An aspartate with a lysine on one side and a leucine on the other is the most distinctive feature of this site: a negative charge among loops whose other side chains are largely greasy. It belongs to a pentapeptide repeat-containing protein from Paenibacillus, a family known for folding into a regular, coiled stack of short strands and turns.

Target sequence: MYFSEIDLSGIDLSNKDLTSAILPEVIFRGANLQNVSFNYSNLASCDFFMANLENAQLVKAIADYADFENARMQNSNLFRTTFIESNLTNADLTRANLEKALFSEANLENAILINVNITNASISKCRVKGINLQGALGIESIQADWIDIGKKGDPKRLVGKDVLNWLVENAYRL

The aspartate is Asp17. Around it lie the nonpolar target residues Ile6, Leu8, Ile11, Leu13, Leu18, Ile22, Leu23 and Val26, with further acids at Glu5, Asp7 and Asp12. A binder here has to cover grease and still answer charge.

The starting binder is a 66-residue minibinder, and the model could not place it on the target with any confidence.

Starting design: QLSEEERRRRLNEVFQILKSLLKKESSEEDEKRIDEVAEVYAKVQKGEEDVEAAERAAREAEEAMQ

The two are predicted to dock like this:
């Protein structure tokens, strides 16, 4: 491969308005994207490894197949964002708005979802080992055919009532 | 020579061009042009390049992609 991807690693685009941008397959490794607007943007297959997306706006963005491993996404607005088959391993989503977000087949292992609003989101077929849902709102409205609470290579699927029971236990830790 | 305010204003105009280029469907050649603008933009932010260089890069990319 020679180059077929825009490389914006380490760029500072904090506070910039990138609403409706067409940015598939862009590399944002370690970028400063604090307070950026990506509302309605195409971010499919982007690389956000260790990017700072604190307070970012991604309303109705498409982030399918994107890599958010170790990204800082605290207080972000992810309303109706899609994350199909995305990697959110170790992402920090503390206080994010995930209402109606679509995480089908995403990797949420060790993701921090403390105090998120996850009302009506879908996490069907997600890997969720180590996920932290403490204080999350909207847990009982989550849609999921099944979730995988096992580690990679050793799946442990939960189906039916077991999904909601496990999520509620994780979120409410009474 | 340039005031800090004028330098920032001109760099923000370069950003607006970069933003407009990022809203377009891009060919592989266009992506390389965008990379060059983004690289110079980042260098100007770090004090490693003059704003005129970023303006030139942005104008060249904008013209080539029209």
């Amino acid at each position: 491969m020679y180059f077929s991807e825009i490389d914006l690693s380490g760029i500072d685009l904090s506070n910039k308005d990138l609403t409706s941008a067409i940015l598939p397959e862009v590399i944002f490794r370690g970028a400063n994207l604090q307070n950026v607007s990506f509302n309605y943007s195409n971010l499919a297959s982007c690389d956000f490894f260790m990017a700072n997306l604190e307070n970012a706006q991604l309303v109705k963005a498409i982030a399918d197949y994107a890599d958010f491993e170790n990204a800082r996404m605290q207080n972000s607005n992810l309303f109706r964002t899609t994350f199909i088959e995305s990697n959110l391993t170790n992402a920090d989503l503390t206080r994010a708005n995930l209402e109606k977000a679509l995480f089908s087949e995403a990797n949420l292992e060790n993701a921090i979802l403390i105090n998120v609003n996850i009302t009506n989101a879908s996490i069907s077929k997600c890997r969720v080992k180590g996920i932290n849902l403490q204080g999350a709102l909207g847990i009982e409205s989550i849609q999921a055919d099944w979730i995988d609470i096992g580690k990679k290579g050793d799946p442990k699927r939960l189906v039916g009532k077991d999904v909601l029971n496990w999520l509620v236990e994780n979120a409410y830790r009474l | 020579q340039l005031s800090e305010e004028e330098r920032r204003r001109r760099l923000n105009e370069v950003f607006q061009i970069l933003k407009s280029l990022l809203k377009k469907e891009s060919s592989e050649e266009d992506e390389k042009r965008i990379d060059e603008v983004a690289e110079v933009y980042a260098k100007v932010q770090k004090g490693e390049e003059d704003v005129e260089a970023a303006e030139r890069a942005a104008r060249e990319a904008e013209e080539a992609m029209q």

Nothing here was tested at the bench: the structures, and every effect on binding, are a model's predictions. Each trial below was built on the current lead, meaning the best design up to that point, and was compared with it.

## Trial 1: Phe15→Tyr/Lys24→Phe

This pair, a hydroxyl added to a helix 1 ring and a loop lysine exchanged for an aromatic, was predicted to destabilize the complex. The starting design stayed the current lead. Neither residue had a reliable position against the target before or after, so the contacts offer no explanation.

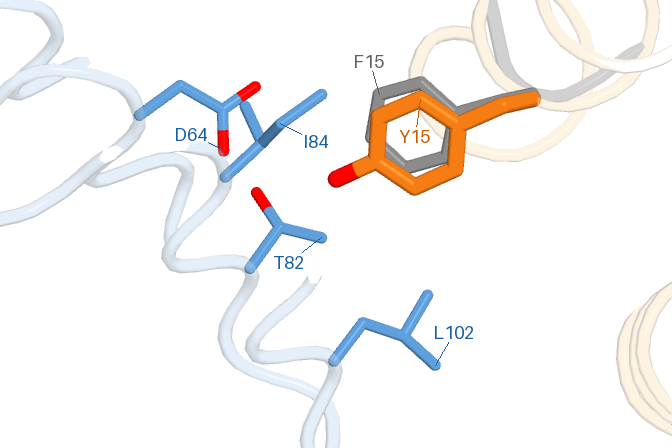
Close-up of Phe15→Tyr with the old binder laid onto the new pose, the old side chain gray, the new one orange, and target residues Asp64, Thr82, Ile84 and Leu102 blue. These views use one predicted model apiece and draw its polar contacts as dashes; the text follows the consensus of the predictions, so the two can differ.

## Trial 2: Lys32→Asp/Tyr41→Lys

With these two helix 2 swaps, the design was less likely to bind, by the model, and the lead was unchanged. One swap reversed a charge and the other replaced an aromatic ring with a flexible, charged chain. Again there was no dependable pose on either side of the comparison, so the cause stays open.

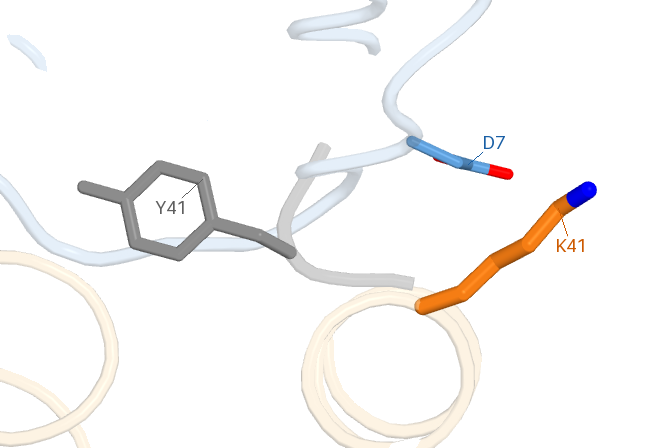
Close-up of Tyr41→Lys with the old binder laid onto the new pose and target residue Asp7 drawn.

## Trial 3: Ala38→Leu

This single helix 2 swap was predicted to stabilize the complex, and it became the current lead. Ala38 had no trustworthy contacts; Leu38 was modelled against the target's Ile6 and Leu8. The likely reason is size: leucine offers far more nonpolar surface than alanine to two greasy neighbors.

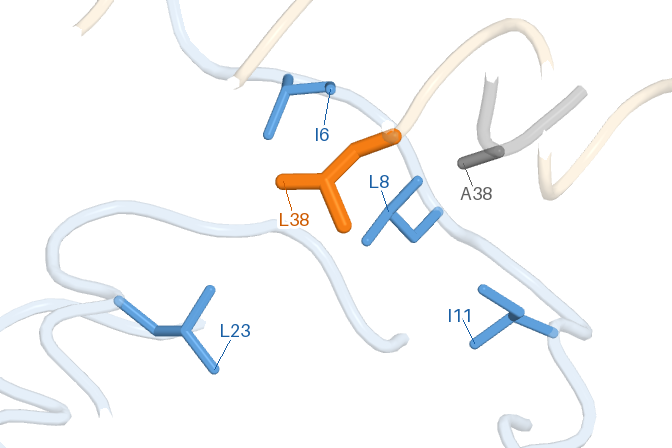
Close-up of Ala38→Leu with target residues Ile6, Leu8, Ile11 and Leu23 drawn.

## Trial 4: Asp35→Met

Swapping this helix 2 acid for a long nonpolar chain gave a poorer predicted binder, and the lead with Leu38 was kept. Asp35 had rested against the target's Ile6. Met35 should suit an isoleucine at least as well, yet the model lost its confident placement. The contacts don't account for that.

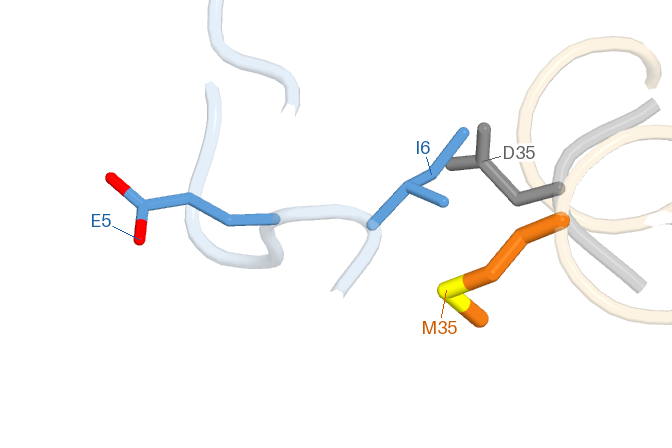
Close-up of Asp35→Met with target residues Glu5 and Ile6 drawn.

## Trial 5: Tyr41→Pro/Lys46→Arg

Together these helix 2 swaps were predicted to destabilize the complex strongly, so neither was carried forward. Tyr41 had lain against the target's Ile11, while Lys46 made only a light contact with Ser9. Both contacts disappeared with the confident pose. Proline is a plausible culprit, since it interrupts a helix's hydrogen bonding and also removes the ring, but the pair was not separated.

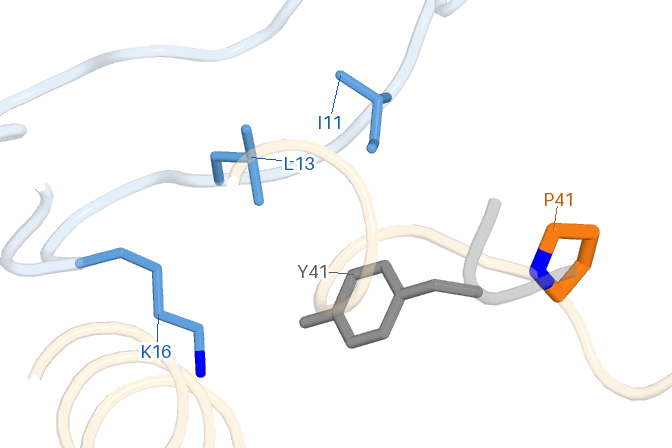
Close-up of Tyr41→Pro, the variant laid onto the earlier design's pose, with target residues Ile11, Leu13 and Lys16 drawn.

## Trial 6: Leu22→Ser

This helix 1 swap made the design less likely to bind, by the model, and the lead held. Leu22 had covered the target's Ala21 and Leu23, and its backbone had hydrogen bonded with the backbone of Ile22. With Ser22 none of this could be placed reliably. Serine is small and polar, so it probably gave up the nonpolar cover this spot had.

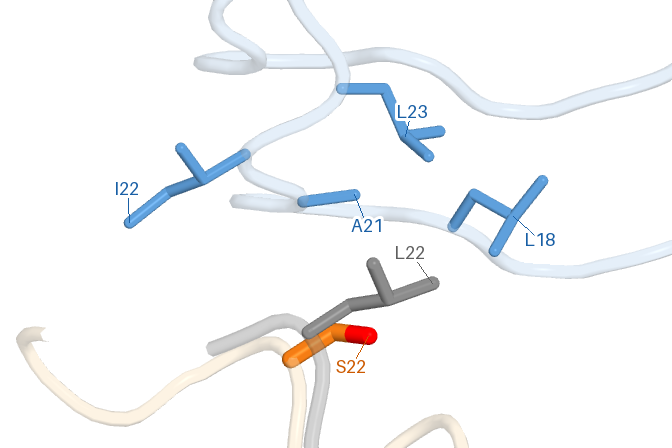
Close-up of Leu22→Ser, the variant laid onto the earlier design's pose, with target residues Leu18, Ala21, Ile22 and Leu23 drawn.

## Trial 7: Leu22→Ser/Asp35→Met

Combining two swaps already seen singly gave a much poorer predicted binder, and the lead was again retained. The old contacts were those of Leu22 with Ala21, Ile22 and Leu23, and of Asp35 with Ile6; no confident contacts replaced them. Each swap had also been unfavorable alone in this lead, so the larger combined loss is unsurprising.

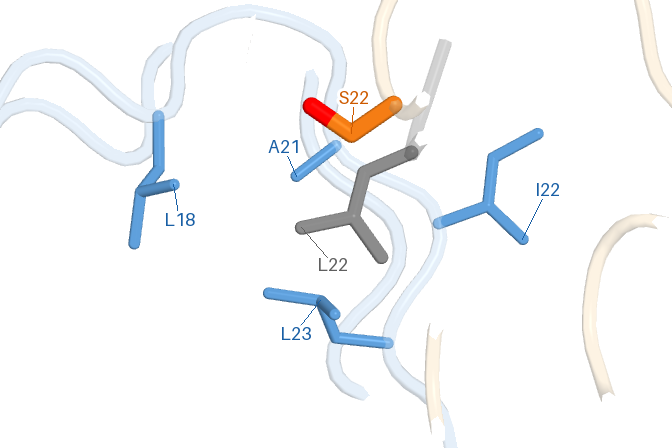
Close-up of Leu22→Ser with target residues Leu18, Ala21, Ile22 and Leu23 drawn.

## Trial 8: Glu39→Met

Here a helix 2 acid became a nonpolar chain, and the complex was predicted to be strongly destabilized. The lead did not change. Glu39 had only grazed the target's Ile6, and Met39 had no dependable position at all. So small a lost contact cannot explain so large a drop.

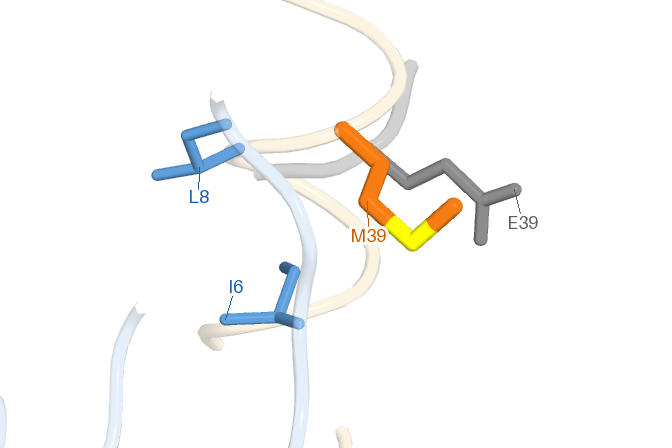
Close-up of Glu39→Met with target residues Ile6 and Leu8 drawn.

## Trial 9: Lys19→Glu

Reversing this helix 1 charge left the design far less likely to bind, by the model, and Lys19 stayed in the lead. Lys19 had formed a salt bridge with the target's Asp17. Glu19 put a negative charge where that partner is also negative, and the confident pose was lost. Repulsion in place of attraction is the probable reason.

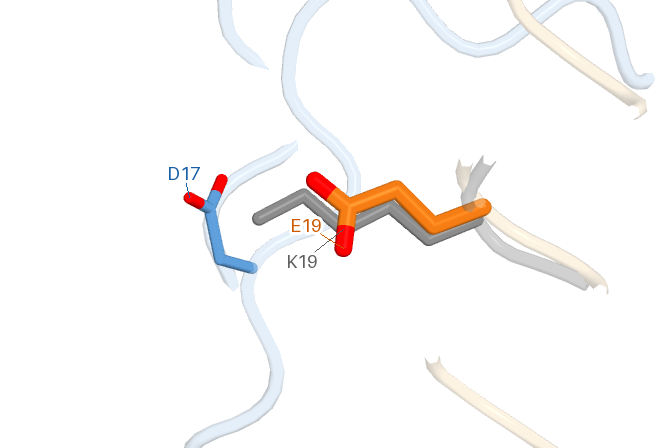
Close-up of Lys19→Glu, the variant laid onto the earlier design's pose, with target residue Asp17 drawn.

## Trial 10: Gln45→Phe

An aromatic ring in place of this helix 2 amide made a much poorer predicted binder, and Gln45 was kept. The glutamine side chain had hydrogen bonded to the backbone of the target's Asp12 and lain against that residue. Phenylalanine's side chain cannot make such a bond, which may be why the model no longer found a confident pose.

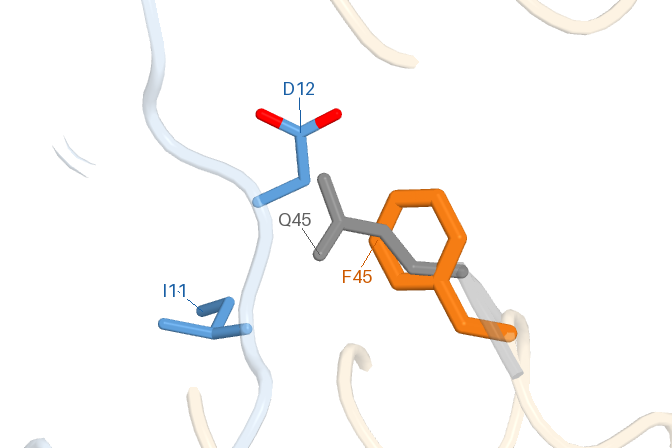
Close-up of Gln45→Phe, the variant laid onto the earlier design's pose, with target residues Ile11 and Asp12 drawn.

## Trial 11: Tyr41→Leu

Trading this helix 2 tyrosine for leucine was predicted to destabilize the complex strongly; the lead stood. Tyr41's contact with the target's Ile11 was lost, and Leu41 gained no reliable one. Leucine is nonpolar, so grease alone was evidently not enough here. The missing aromatic ring is a reasonable suspect.

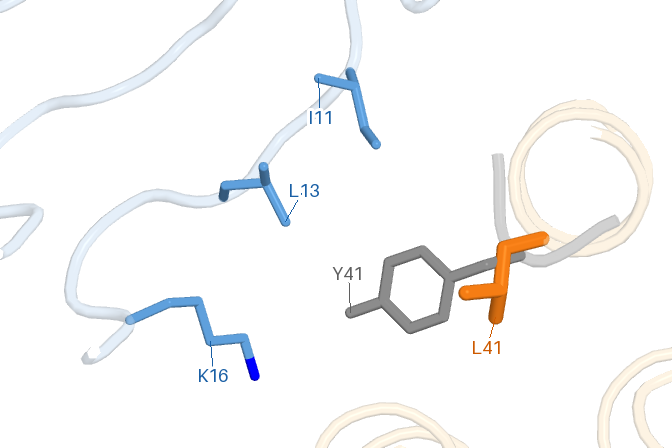
Close-up of Tyr41→Leu, the variant laid onto the earlier design's pose, with target residues Ile11, Leu13 and Lys16 drawn.

## Trial 12: Leu22→Phe/Ala42→Val

This pair, one swap on each helix, was far less likely to bind, by the model, and was not carried forward. Leu22 had its contacts with Ala21, Ile22 and Leu23, and Ala42 sat against Ile11; afterwards neither position was placed with confidence. Both swaps add bulk, so crowding is possible, though the trial cannot say at which position.

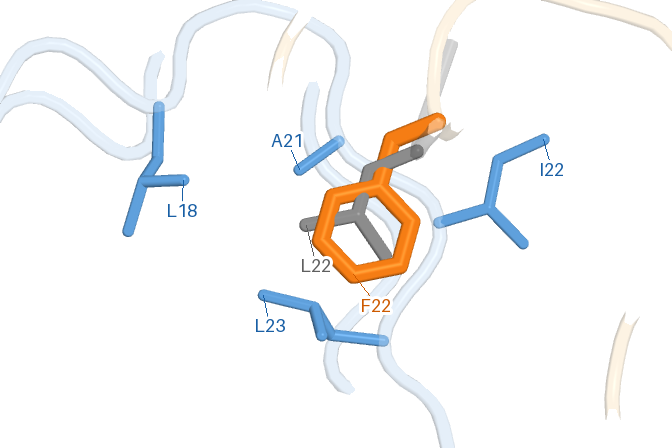
Close-up of Leu22→Phe, the variant laid onto the earlier design's pose, with target residues Leu18, Ala21, Ile22 and Leu23 drawn.

## Trial 13: Ile34→Pro/Asp35→Met

These neighboring helix 2 swaps were predicted to stabilize the complex by a large margin, and the pair became the current lead. Residue 34 had no steady target contact before or after. Met35, however, now reached Ile6, Leu23, Pro24 and Val26, where Asp35 had met only Ile6. Elsewhere Lys23 settled against Ser20, and Glu39 contacted Leu8 while its side chain hydrogen bonded to the backbone of Asp7. Leu38 gave up Ile6, and Tyr41 gave up Ile11. Met35 alone had been unfavorable in the same previous lead, so its benefit appears to depend on Pro34; Pro34 alone was never tried.

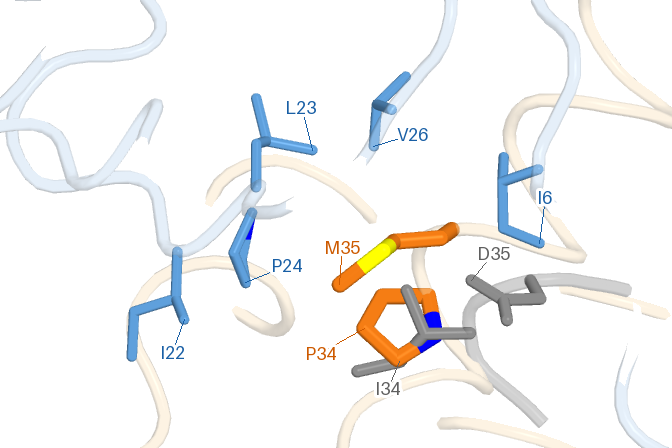
Close-up of Ile34→Pro/Asp35→Met with target residues Ile6, Ile22, Leu23, Pro24 and Val26 drawn.

## Trial 14: Leu22→Ser

Retried in the new lead, this swap gave a much poorer predicted binder, and Leu22 remained. Ser22 still touched the target's Ala21 but lost Leu23 and the backbone hydrogen bond with Ile22. Leu38 gained Leu13, while Glu39 lost both Leu8 and its bond to the Asp7 backbone. Serine's small, polar side chain is again the likely weakness.

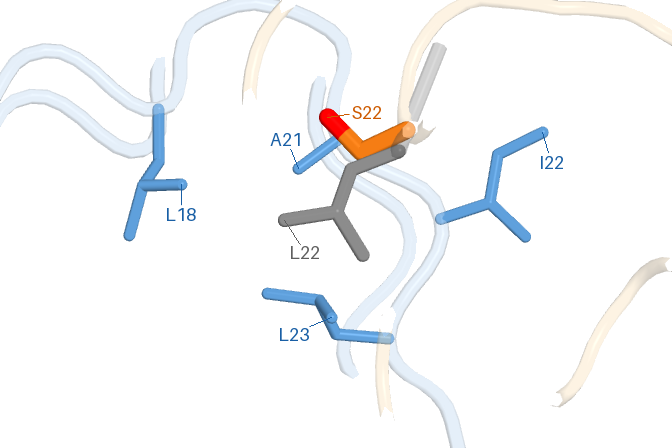
Close-up of Leu22→Ser with target residues Leu18, Ala21, Ile22 and Leu23 drawn.

## Trial 15: Lys32→Arg/Glu39→Met

The two helix 2 swaps together made a better predicted binder, and both entered the current lead. Lys32 had lain against the target's Phe3; Arg32 instead contacted Ile6, and its side chain hydrogen bonded to the backbone of Ser4. Met39 kept Glu39's contacts with Ile6 and Leu8 but lost the hydrogen bond to Asp7. Met35 let go of Pro24. A nonpolar chain suits Ile6 and Leu8, but the gain can't be divided between the swaps.

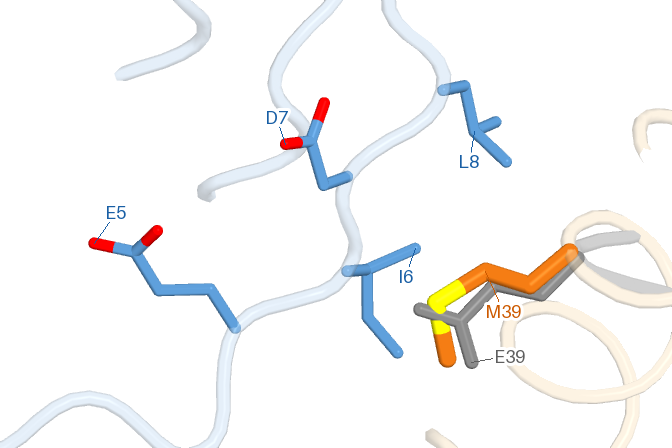
Close-up of Glu39→Met with target residues Glu5, Ile6, Asp7 and Leu8 drawn.

## Trial 16: Phe15→Leu

Shrinking this helix 1 side chain was predicted to destabilize the complex strongly, so Phe15 was kept. The phenylalanine had covered the target's Leu13, Lys16 and Leu18; Leu15 held only Lys16. Leu38 picked up Leu13, but Glu31 lost Ile22 and Arg32 lost its bond to the Ser4 backbone. Leucine is smaller and has no ring, which probably left the patch poorly covered.

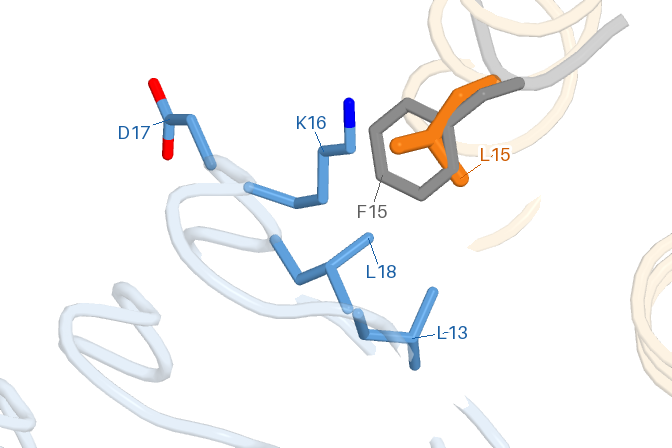
Close-up of Phe15→Leu with target residues Leu13, Lys16, Asp17 and Leu18 drawn.

## Trial 17: Lys23→Thr/Gln45→Trp

By the model, this pair was far less likely to bind, and the lead was left as it stood. Thr23 kept Lys23's contact with the target's Ser20. Trp45 lay against Ile11 and Asp12 but lacked Gln45's hydrogen bond to the Asp12 backbone. Glu31 also lost Ile22, and Arg32 lost both Ser4 and Ile6. The missing hydrogen bond may matter, but the swaps were not tested apart.

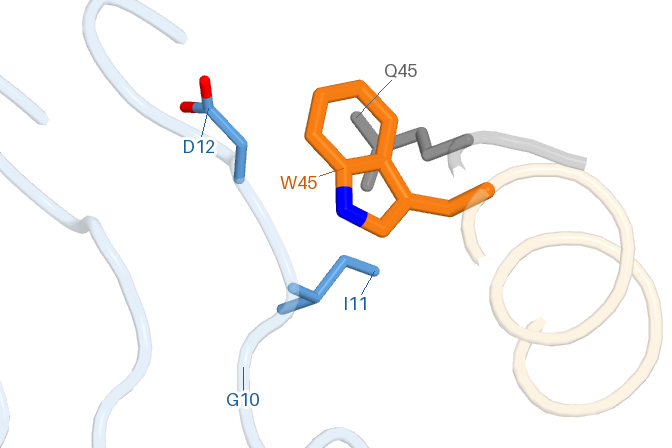
Close-up of Gln45→Trp with target residues Gly10, Ile11 and Asp12 drawn.

## The final design

The overall best was the design from trial 15. It carries Lys32→Arg, Ile34→Pro, Asp35→Met, Ala38→Leu and Glu39→Met, and is predicted to be a far better binder than the start, with a confidently modelled interface.

Final design: QLSEEERRRRLNEVFQILKSLLKKESSEEDERRPMEVLMVYAKVQKGEEDVEAAERAAREAEEAMQ

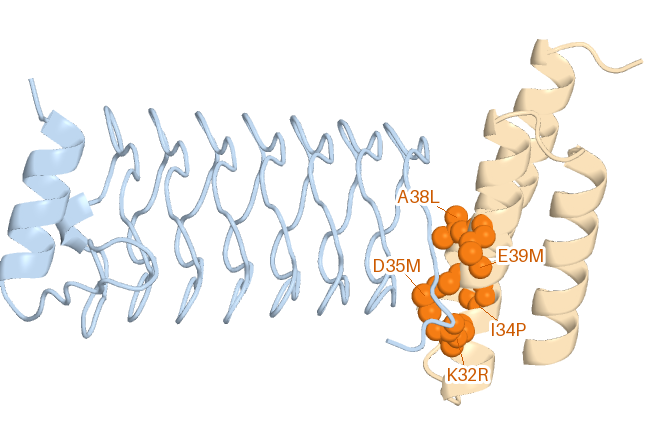
The whole final complex, with the target pale blue, the binder pale orange, and the side chains that differ from the start shown as orange spheres.

## What this target wants from a binder

On helix 1, the predictions favor a large aromatic at position 15, over the target's Leu13, Lys16 and Leu18; leucine was too little. Position 19 should be positively charged to pair with Asp17, and an acid there is to be avoided. Position 22 favors leucine beside Ala21 and Leu23: serine failed in both leads where it was tried, while phenylalanine was tested only alongside another swap.

On helix 2, nonpolar chains at 35, 38 and 39 cover Ile6, Leu8, Leu23 and Val26. Context matters, though. Met35 paid off only with Pro34, and Met39 failed in an earlier lead but was favored later, alongside Arg32. Position 45 wants a side chain that can hydrogen bond to the Asp12 backbone; phenylalanine did badly there, and tryptophan did too, in a pair. Ala42 fits against Ile11, but its one replacement, valine, was never tested alone. Tyr41 resisted replacement in the earlier leads, although its contact with Ile11 is absent from the final model, so its role remains uncertain.

Overall, the predictions favor greasy side chains over the greasy patches, a positive charge for Asp17, and polar side chains where the target's backbone can be reached.